# Minibinder variants against a PqqD family protein

A lone tyrosine sat among the helical residues of the site on the target, a PqqD family protein from Clostridiaceae. The site also took in an exposed strand edge and a largely nonpolar helix.

Target sequence: MKNKKLRKNAVLMIPYKNPEIEWEKKENLIILVINRNKVFDKIMQKIFKSPKSVNIELDELGSFVWEKCDGVSNIRDICEAVKQRFGKEAEPAMERLLTYIKILINNNLIEIT

Starting binder, 68 residues: STIRLSAGLTEADLRRRVDELLEETIRAKREGREAEFEPFGDELILHANGLGDDDPVRRILERIAAAN

Backbone model:
């Protein structure tokens, strides 16, 4: 099923990077290169009246999570890794992670099983 | 162009940012000037894709975008 929504038992789902997304690591941050027309719906494309590709720079937490979307680690595993790496700064870690994962799925940047 | 995407935002954080943009939009129209959406506007559009079609936050962002 190619449903973009997370299931109720999301912590056991396993995210992986969309292989069609080009990305690079620069100064310890991940930069995604995306085609606007493939990611945004018609209304959002009207807001972006400009060129066809967009770079998305992930912050430090987002870059860490992106690299952990490896098709092996489930969301519970990733949340524990986030807590270990960022400590109290990441709290509430599961809520923030799930919100972020939803954004990545809905923008076609990752897939989840 | 480059959009910075913050991973640490909760849904409450996102709602607060949308409310602030709505207030700025209303204020700017009353003052006869353009609303200031930067630096948040492009990032919030990515978050709107993450919201369901019937989400109140998404609908507010769509109306703000249509006003511009």
């Amino acid at each position: 099923m190619k449903n973009k929504k997370l299931r109720k038992n999301a912590v056991l789902m396993i995210p992986y990077k969309n292989p069609e997304i080009e990305w690079e690591k620069k100064e310890n941050l991940i930069i995604l290169v995306i085609n606007r027309n493939k990611v945004f719906d018609k209304i959002m494309q009207k807001i972006f009246k400009s060129p066809k590709s967009v770079n998305i720079e992930l912050d430090e937490l987002g870059s860490f999570v992106w690299e952990k979307c490896d098709g092996v680690s489930n969301i519970r595993d990733i949340c524990e890794a986030v807590k270990q790496r960022f400590g109290k700064e990441a709290e509430p870690a599961m809520e923030r992670l799930l919100t972020y994962i939803k954004i990545l799925i809905n923008n076609n940047l990752i897939e989840i099983t | 162009s480059t959009i910075r995407l913050s991973a640490g935002l909760t849904e409450a954080d996102l709602r607060r940012r949308v409310d602030e943009l709505l207030e700025e939009t209303i204020r700017a129209k009353r003052e006869g000037r353009e609303a200031e959406f930067e630096p948040f506007g492009d990032e919030l559009i990515l978050h709107a894709n993450g919201l369901g079609d019937d989400d109140p936050v998404r609908r507010i962002l769509e109306r703000i975008a249509a006003a511009n």

In the starting model, the binder's first strand paired with target N55 to D59, while its second and third helices lay against target I43, M44, I47 and F48. Every structure here, like every gain, loss or tie, was computed rather than measured. All swaps were in the binder, each made on the running best.

## Trial 1: L5->F

Binder L5, on the strand, made backbone hydrogen bonds with target E57 and D59 and nestled against I56, L58, Y100 and I103. The swap was computed to be unfavorable. The binder could no longer be placed reliably, leaving no contacts to explain why.

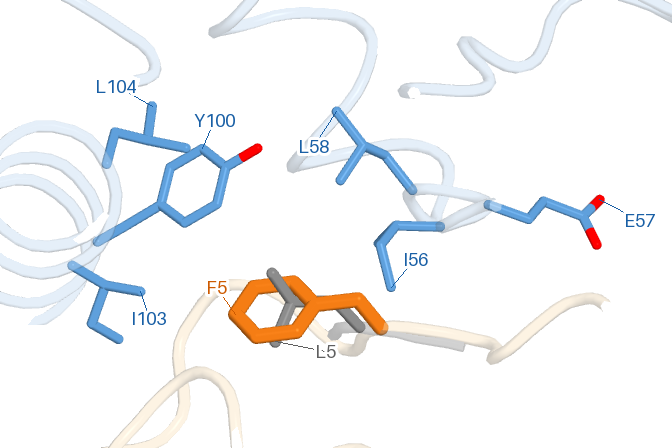
L5->F is shown near target I56, Y100 and I103, with the old side chain gray, the new one orange and target residues blue. These views use one predicted model apiece and draw its polar contacts as dashes; only those that persist from model to model count as bonds in the text.

## Trial 2: L5->Y + E24->Q + L46->Y

Alongside L5, this trial changed E24 in helix 1, which had no lasting target contact, and L46 in helix 2, which touched target F40, I56 and N107. The modelled interface improved, and the variant became the running best. Y5 kept the strand pairing but packed only against target I56, while Y46 and binder L14 met target I103. No single swap could be credited.

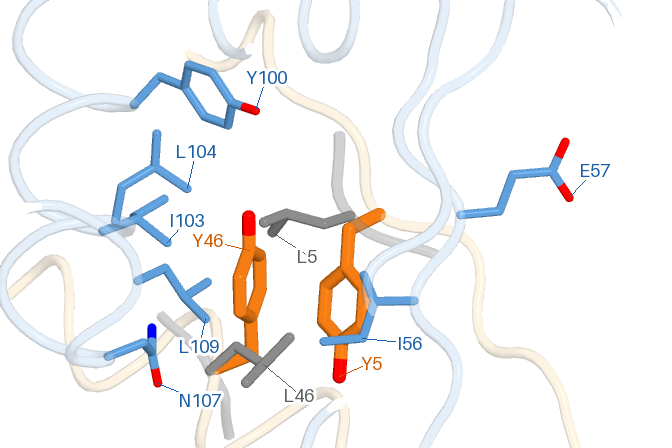
L5->Y and L46->Y are shown among target I56, Y100, I103 and N107.

## Trial 3: Y46->L

Binder Y46 leaned on target I103 and made a backbone hydrogen bond to N107. Leucine was predicted to stabilize the complex and was carried forward with Y5 and Q24. It regained target F40, I56 and N107, while Y5 reached target L58 and Y100. A compact aliphatic side chain probably fitted this spot better than a ring.

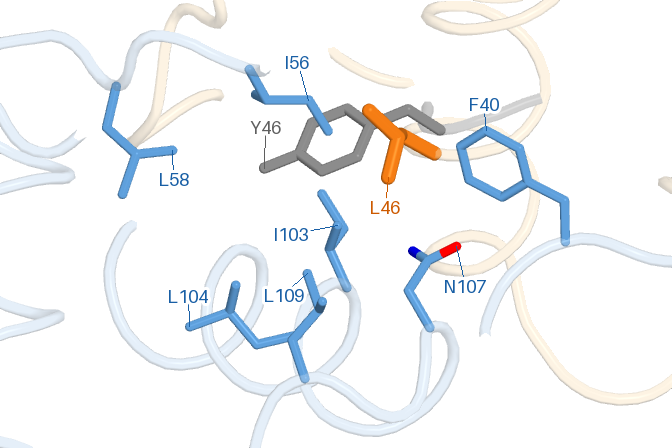
Y46->L is shown beside target F40, I56 and N107.

## Trial 4: L46->K

Binder L46 sat against target F40, I56 and N107. With lysine, the modelled interface deteriorated sharply. K46 only grazed target I34, I56, I103 and N107, suggesting that a charged, flexible chain could not replace leucine's nonpolar packing.

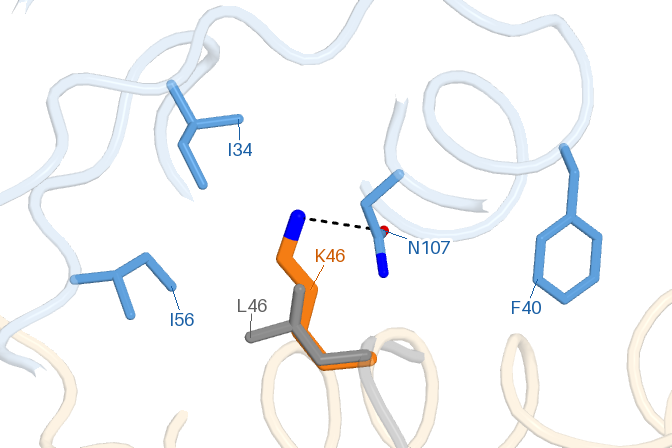
L46->K is shown with target I34, F40, I56 and N107.

## Trial 5: P39->S + G41->F

In binder helix 2, P39 had no persistent partner and G41 merely brushed target F48. The pair was computed to be favorable and joined the running best. F41 packed against target M44 and F48, while S39 stayed off the interface. The ring plausibly covered exposed nonpolar surface, and losing proline may have eased the helix, but the effects were not separated.

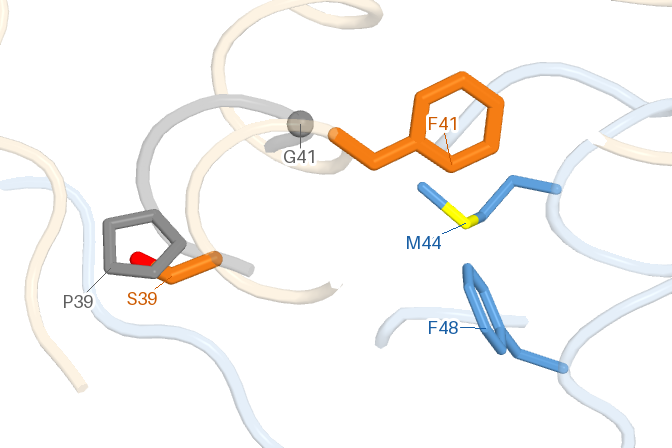
P39->S and G41->F are shown with target M44 and F48.

## Trial 6: L46->Q

Binder L46 now contacted target I56 and N107. Glutamine was predicted to destabilize the complex greatly. It held on to N107 but lost I56, so a polar side chain seemed ill suited here even without a charge.

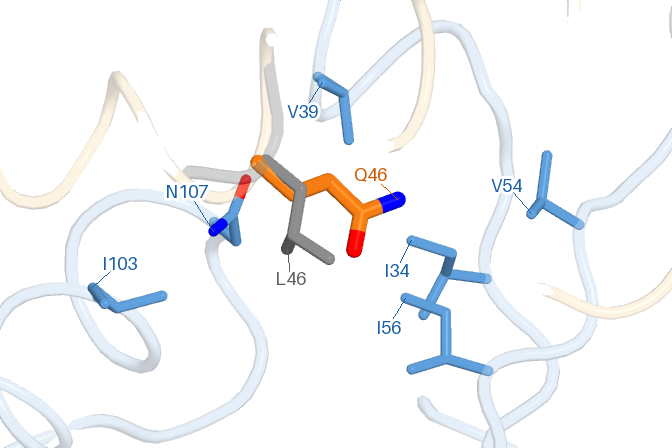
L46->Q is shown near target V54, I56 and N107.

## Trial 7: T2->N + E11->T + L46->N

Binder T2, on the strand, touched target N55. E11, in helix 1, made a backbone hydrogen bond to target E95, and L46 met target I56 and N107. The combination was computed to be highly unfavorable, and no dependable binding arrangement emerged. Polarity at 46 was a plausible cause, though the other swaps may have contributed.

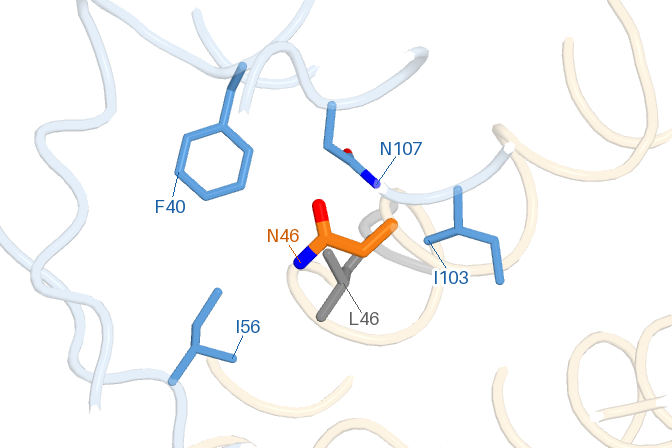
L46->N is shown with target F40, I56, I103 and N107.

## Trial 8: I45->Y

Binder I45, in helix 2, rested on target M44. The swap was computed to be neutral, so isoleucine stayed. Y45 added target F40 and a hydrogen bond to D41, but binder R58 lost its salt bridge to D41 and binder D42 lost packing, perhaps cancelling the gain.

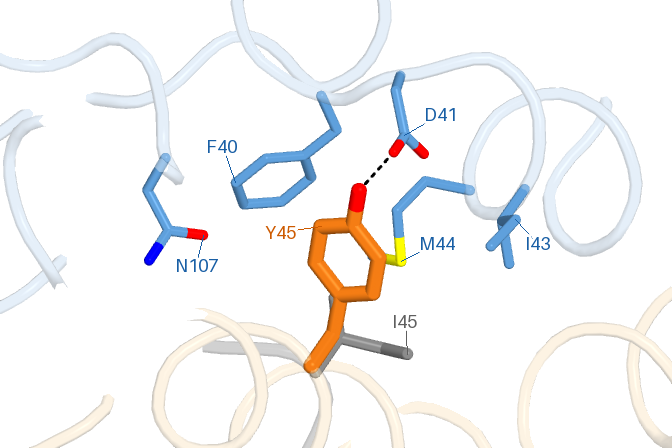
I45->Y is shown beside target F40, D41 and M44.

## Trial 9: Y5->E + A7->L + A66->Y

Binder Y5 lay against target L58, Y100 and I103, loop residue A7 touched target D59, L61 and Y100, and A66 in helix 3 had no regular partner. The modelled interface deteriorated severely. The binder shifted, E5 lost both packing and strand pairing, and L7 lost the backbone bond to D59. A carboxylate facing nonpolar residues was a likely liability, although it was not tested alone.

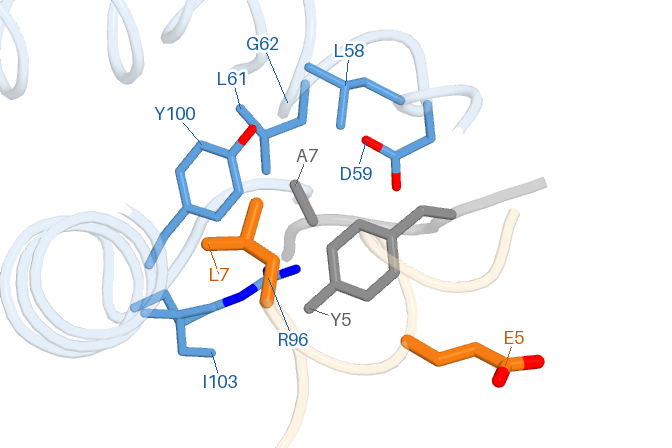
Y5->E and A7->L are shown among target L58, D59, L61 and Y100.

## Trial 10: Y5->H

Besides its packing, binder Y5 paired with the backbone of target E57 and D59. Predicted stability was essentially unchanged, and tyrosine remained. H5 kept the same partners, suggesting that the tyrosine hydroxyl was dispensable.

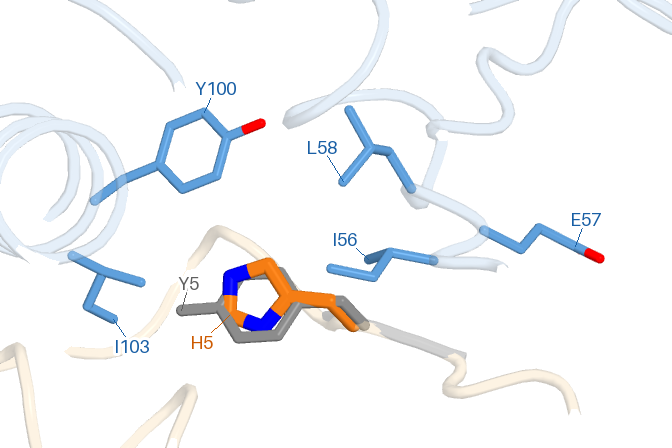
Y5->H is shown with target E57, L58, Y100 and I103.

## Trial 11: S6->K

Binder S6, in the loop after the strand, skimmed target D59. Lysine made no appreciable computed difference and was not kept. It too hardly reached D59, so the opposite charges apparently formed no useful pair.

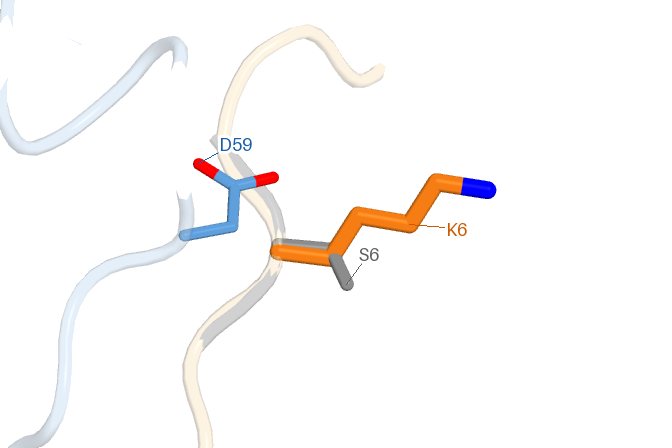
S6->K is shown next to target D59.

## Trial 12: Y5->F + L46->K

Binder Y5 covered target L58, Y100 and I103, and L46 adjoined target I56 and N107. Together the swaps were predicted to destabilize the complex strongly. The binder's placement became uncertain. Both new residues had fared poorly in earlier backgrounds, so either could have contributed.

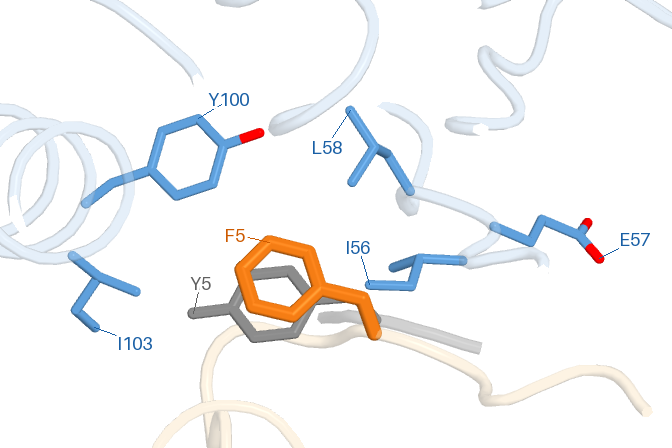
Y5->F is shown near target L58, Y100 and I103.

## Trial 13: I45->M

Binder I45 contacted target M44. The modelled interface held level, and the running best stood. M45 also reached target I43, but extra contact here seemed to count for little.

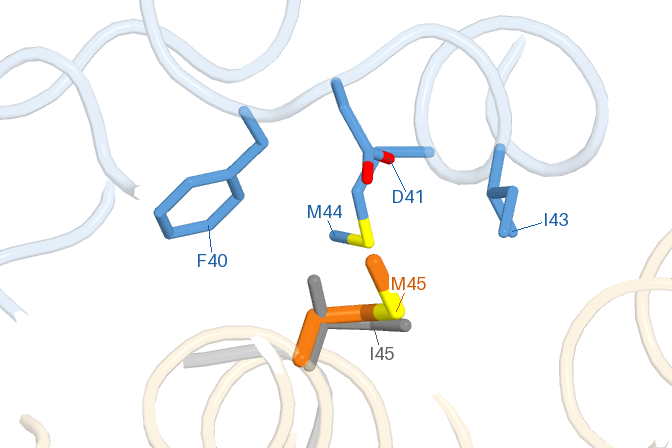
I45->M is shown alongside target I43 and M44.

## Trial 14: R4->V + F41->E + L46->Y

Binder R4, on the strand, lay along target E57, F41 covered target M44 and F48, and L46 met target I56 and N107. The set was computed to be very unfavorable, and no trustworthy complex was obtained. Tyrosine at 46 had already trailed leucine, and a charge at 41 probably suited its nonpolar neighbours poorly, but the shares were unknown.

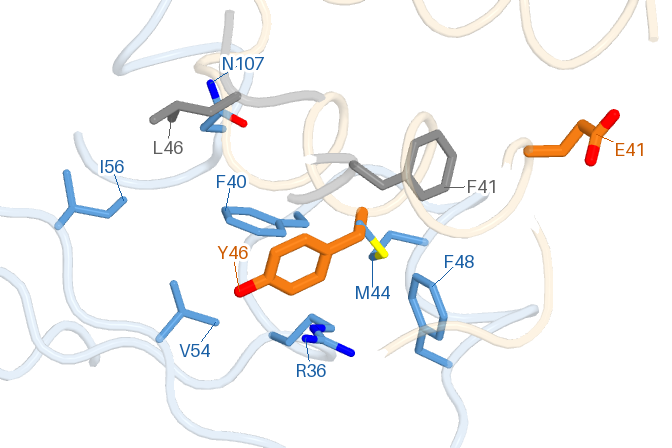
F41->E and L46->Y are shown laid onto the earlier design's pose, near target M44, F48, I56 and N107.

## Trial 15: I3->V + G8->N + F41->L

Binder I3, on the strand, touched target V54, loop residue G8 made a backbone hydrogen bond to target R96, and F41 touched target M44 and F48. The modelled interface deteriorated. V3 kept the strand pairing but lost V54, L41 traded M44 for target I47, and N8 added hydrogen bonds to target E89 and R96. Reduced nonpolar bulk may have outweighed the new polar contacts.

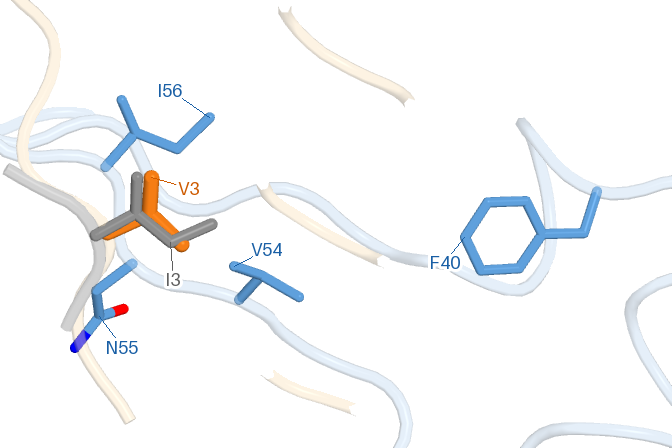
I3->V is shown with target V54, N55 and I56.

## Trial 16: Y5->L

Binder Y5 still paired with target E57 and D59 and packed against L58, Y100 and I103. Leucine was predicted to stabilize the complex and entered the running best. Its partners were the same, while binder S6 gained a hydrogen bond to D59 and binder T10 lost target R96. Leucine may have fitted more comfortably, though the contacts did not establish this.

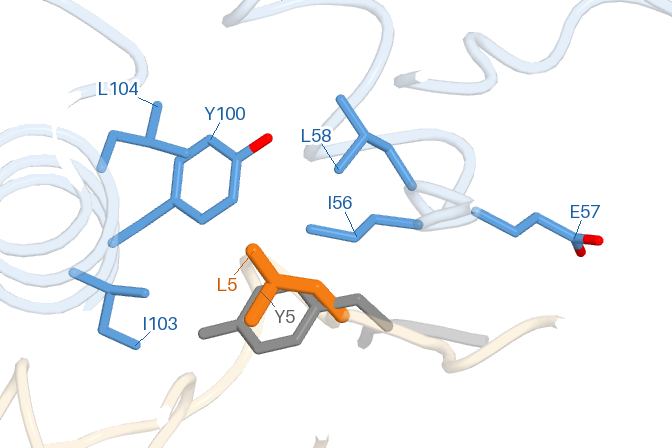
Y5->L is shown among target L58, Y100 and I103.

## Trial 17: I45->H

Binder I45 now touched target I43 and M44. The computed result was a tie, and isoleucine was retained. H45 kept M44 and exchanged I43 for a hydrogen bond to target D41, consistent with a tolerant position.

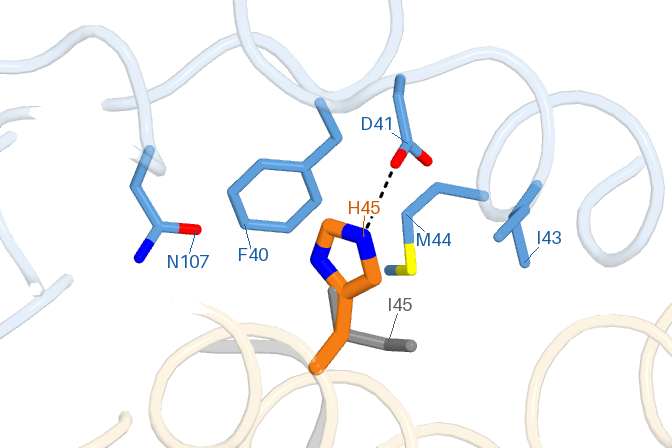
I45->H is shown beside target D41, I43 and M44.

## The overall best and what the target wants

The overall best came from trial 16 and differed from the start by E24->Q + P39->S + G41->F. Its modelled interface was greatly improved and confidently predicted.

Final sequence: STIRLSAGLTEADLRRRVDELLEQTIRAKREGREAEFESFFDELILHANGLGDDDPVRRILERIAAAN

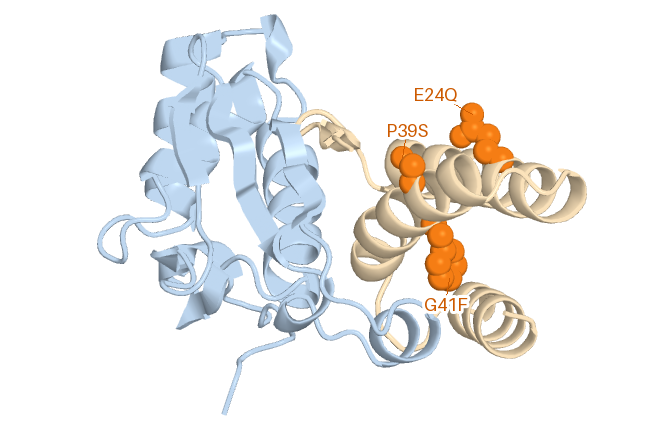
The final complex is shown with the target pale blue, the binder pale orange and side chains that differ from the start as orange spheres.

The predictions favored a binder strand paired with target N55, E57 and D59, with leucine at binder position 5 against target L58, Y100 and I103. Tyrosine and histidine were workable there, whereas phenylalanine was not. Binder position 46 called for leucine against target I56 and N107. Phenylalanine at binder 41, over target F48, and isoleucine at binder 3, on target V54, were also favored, though only on evidence from combined swaps. Binder position 45 accepted varied side chains, and position 6 tolerated lysine. Above all, the predictions argued against charged or amide side chains at 46 and, less certainly, against acidic ones at 5 and 41.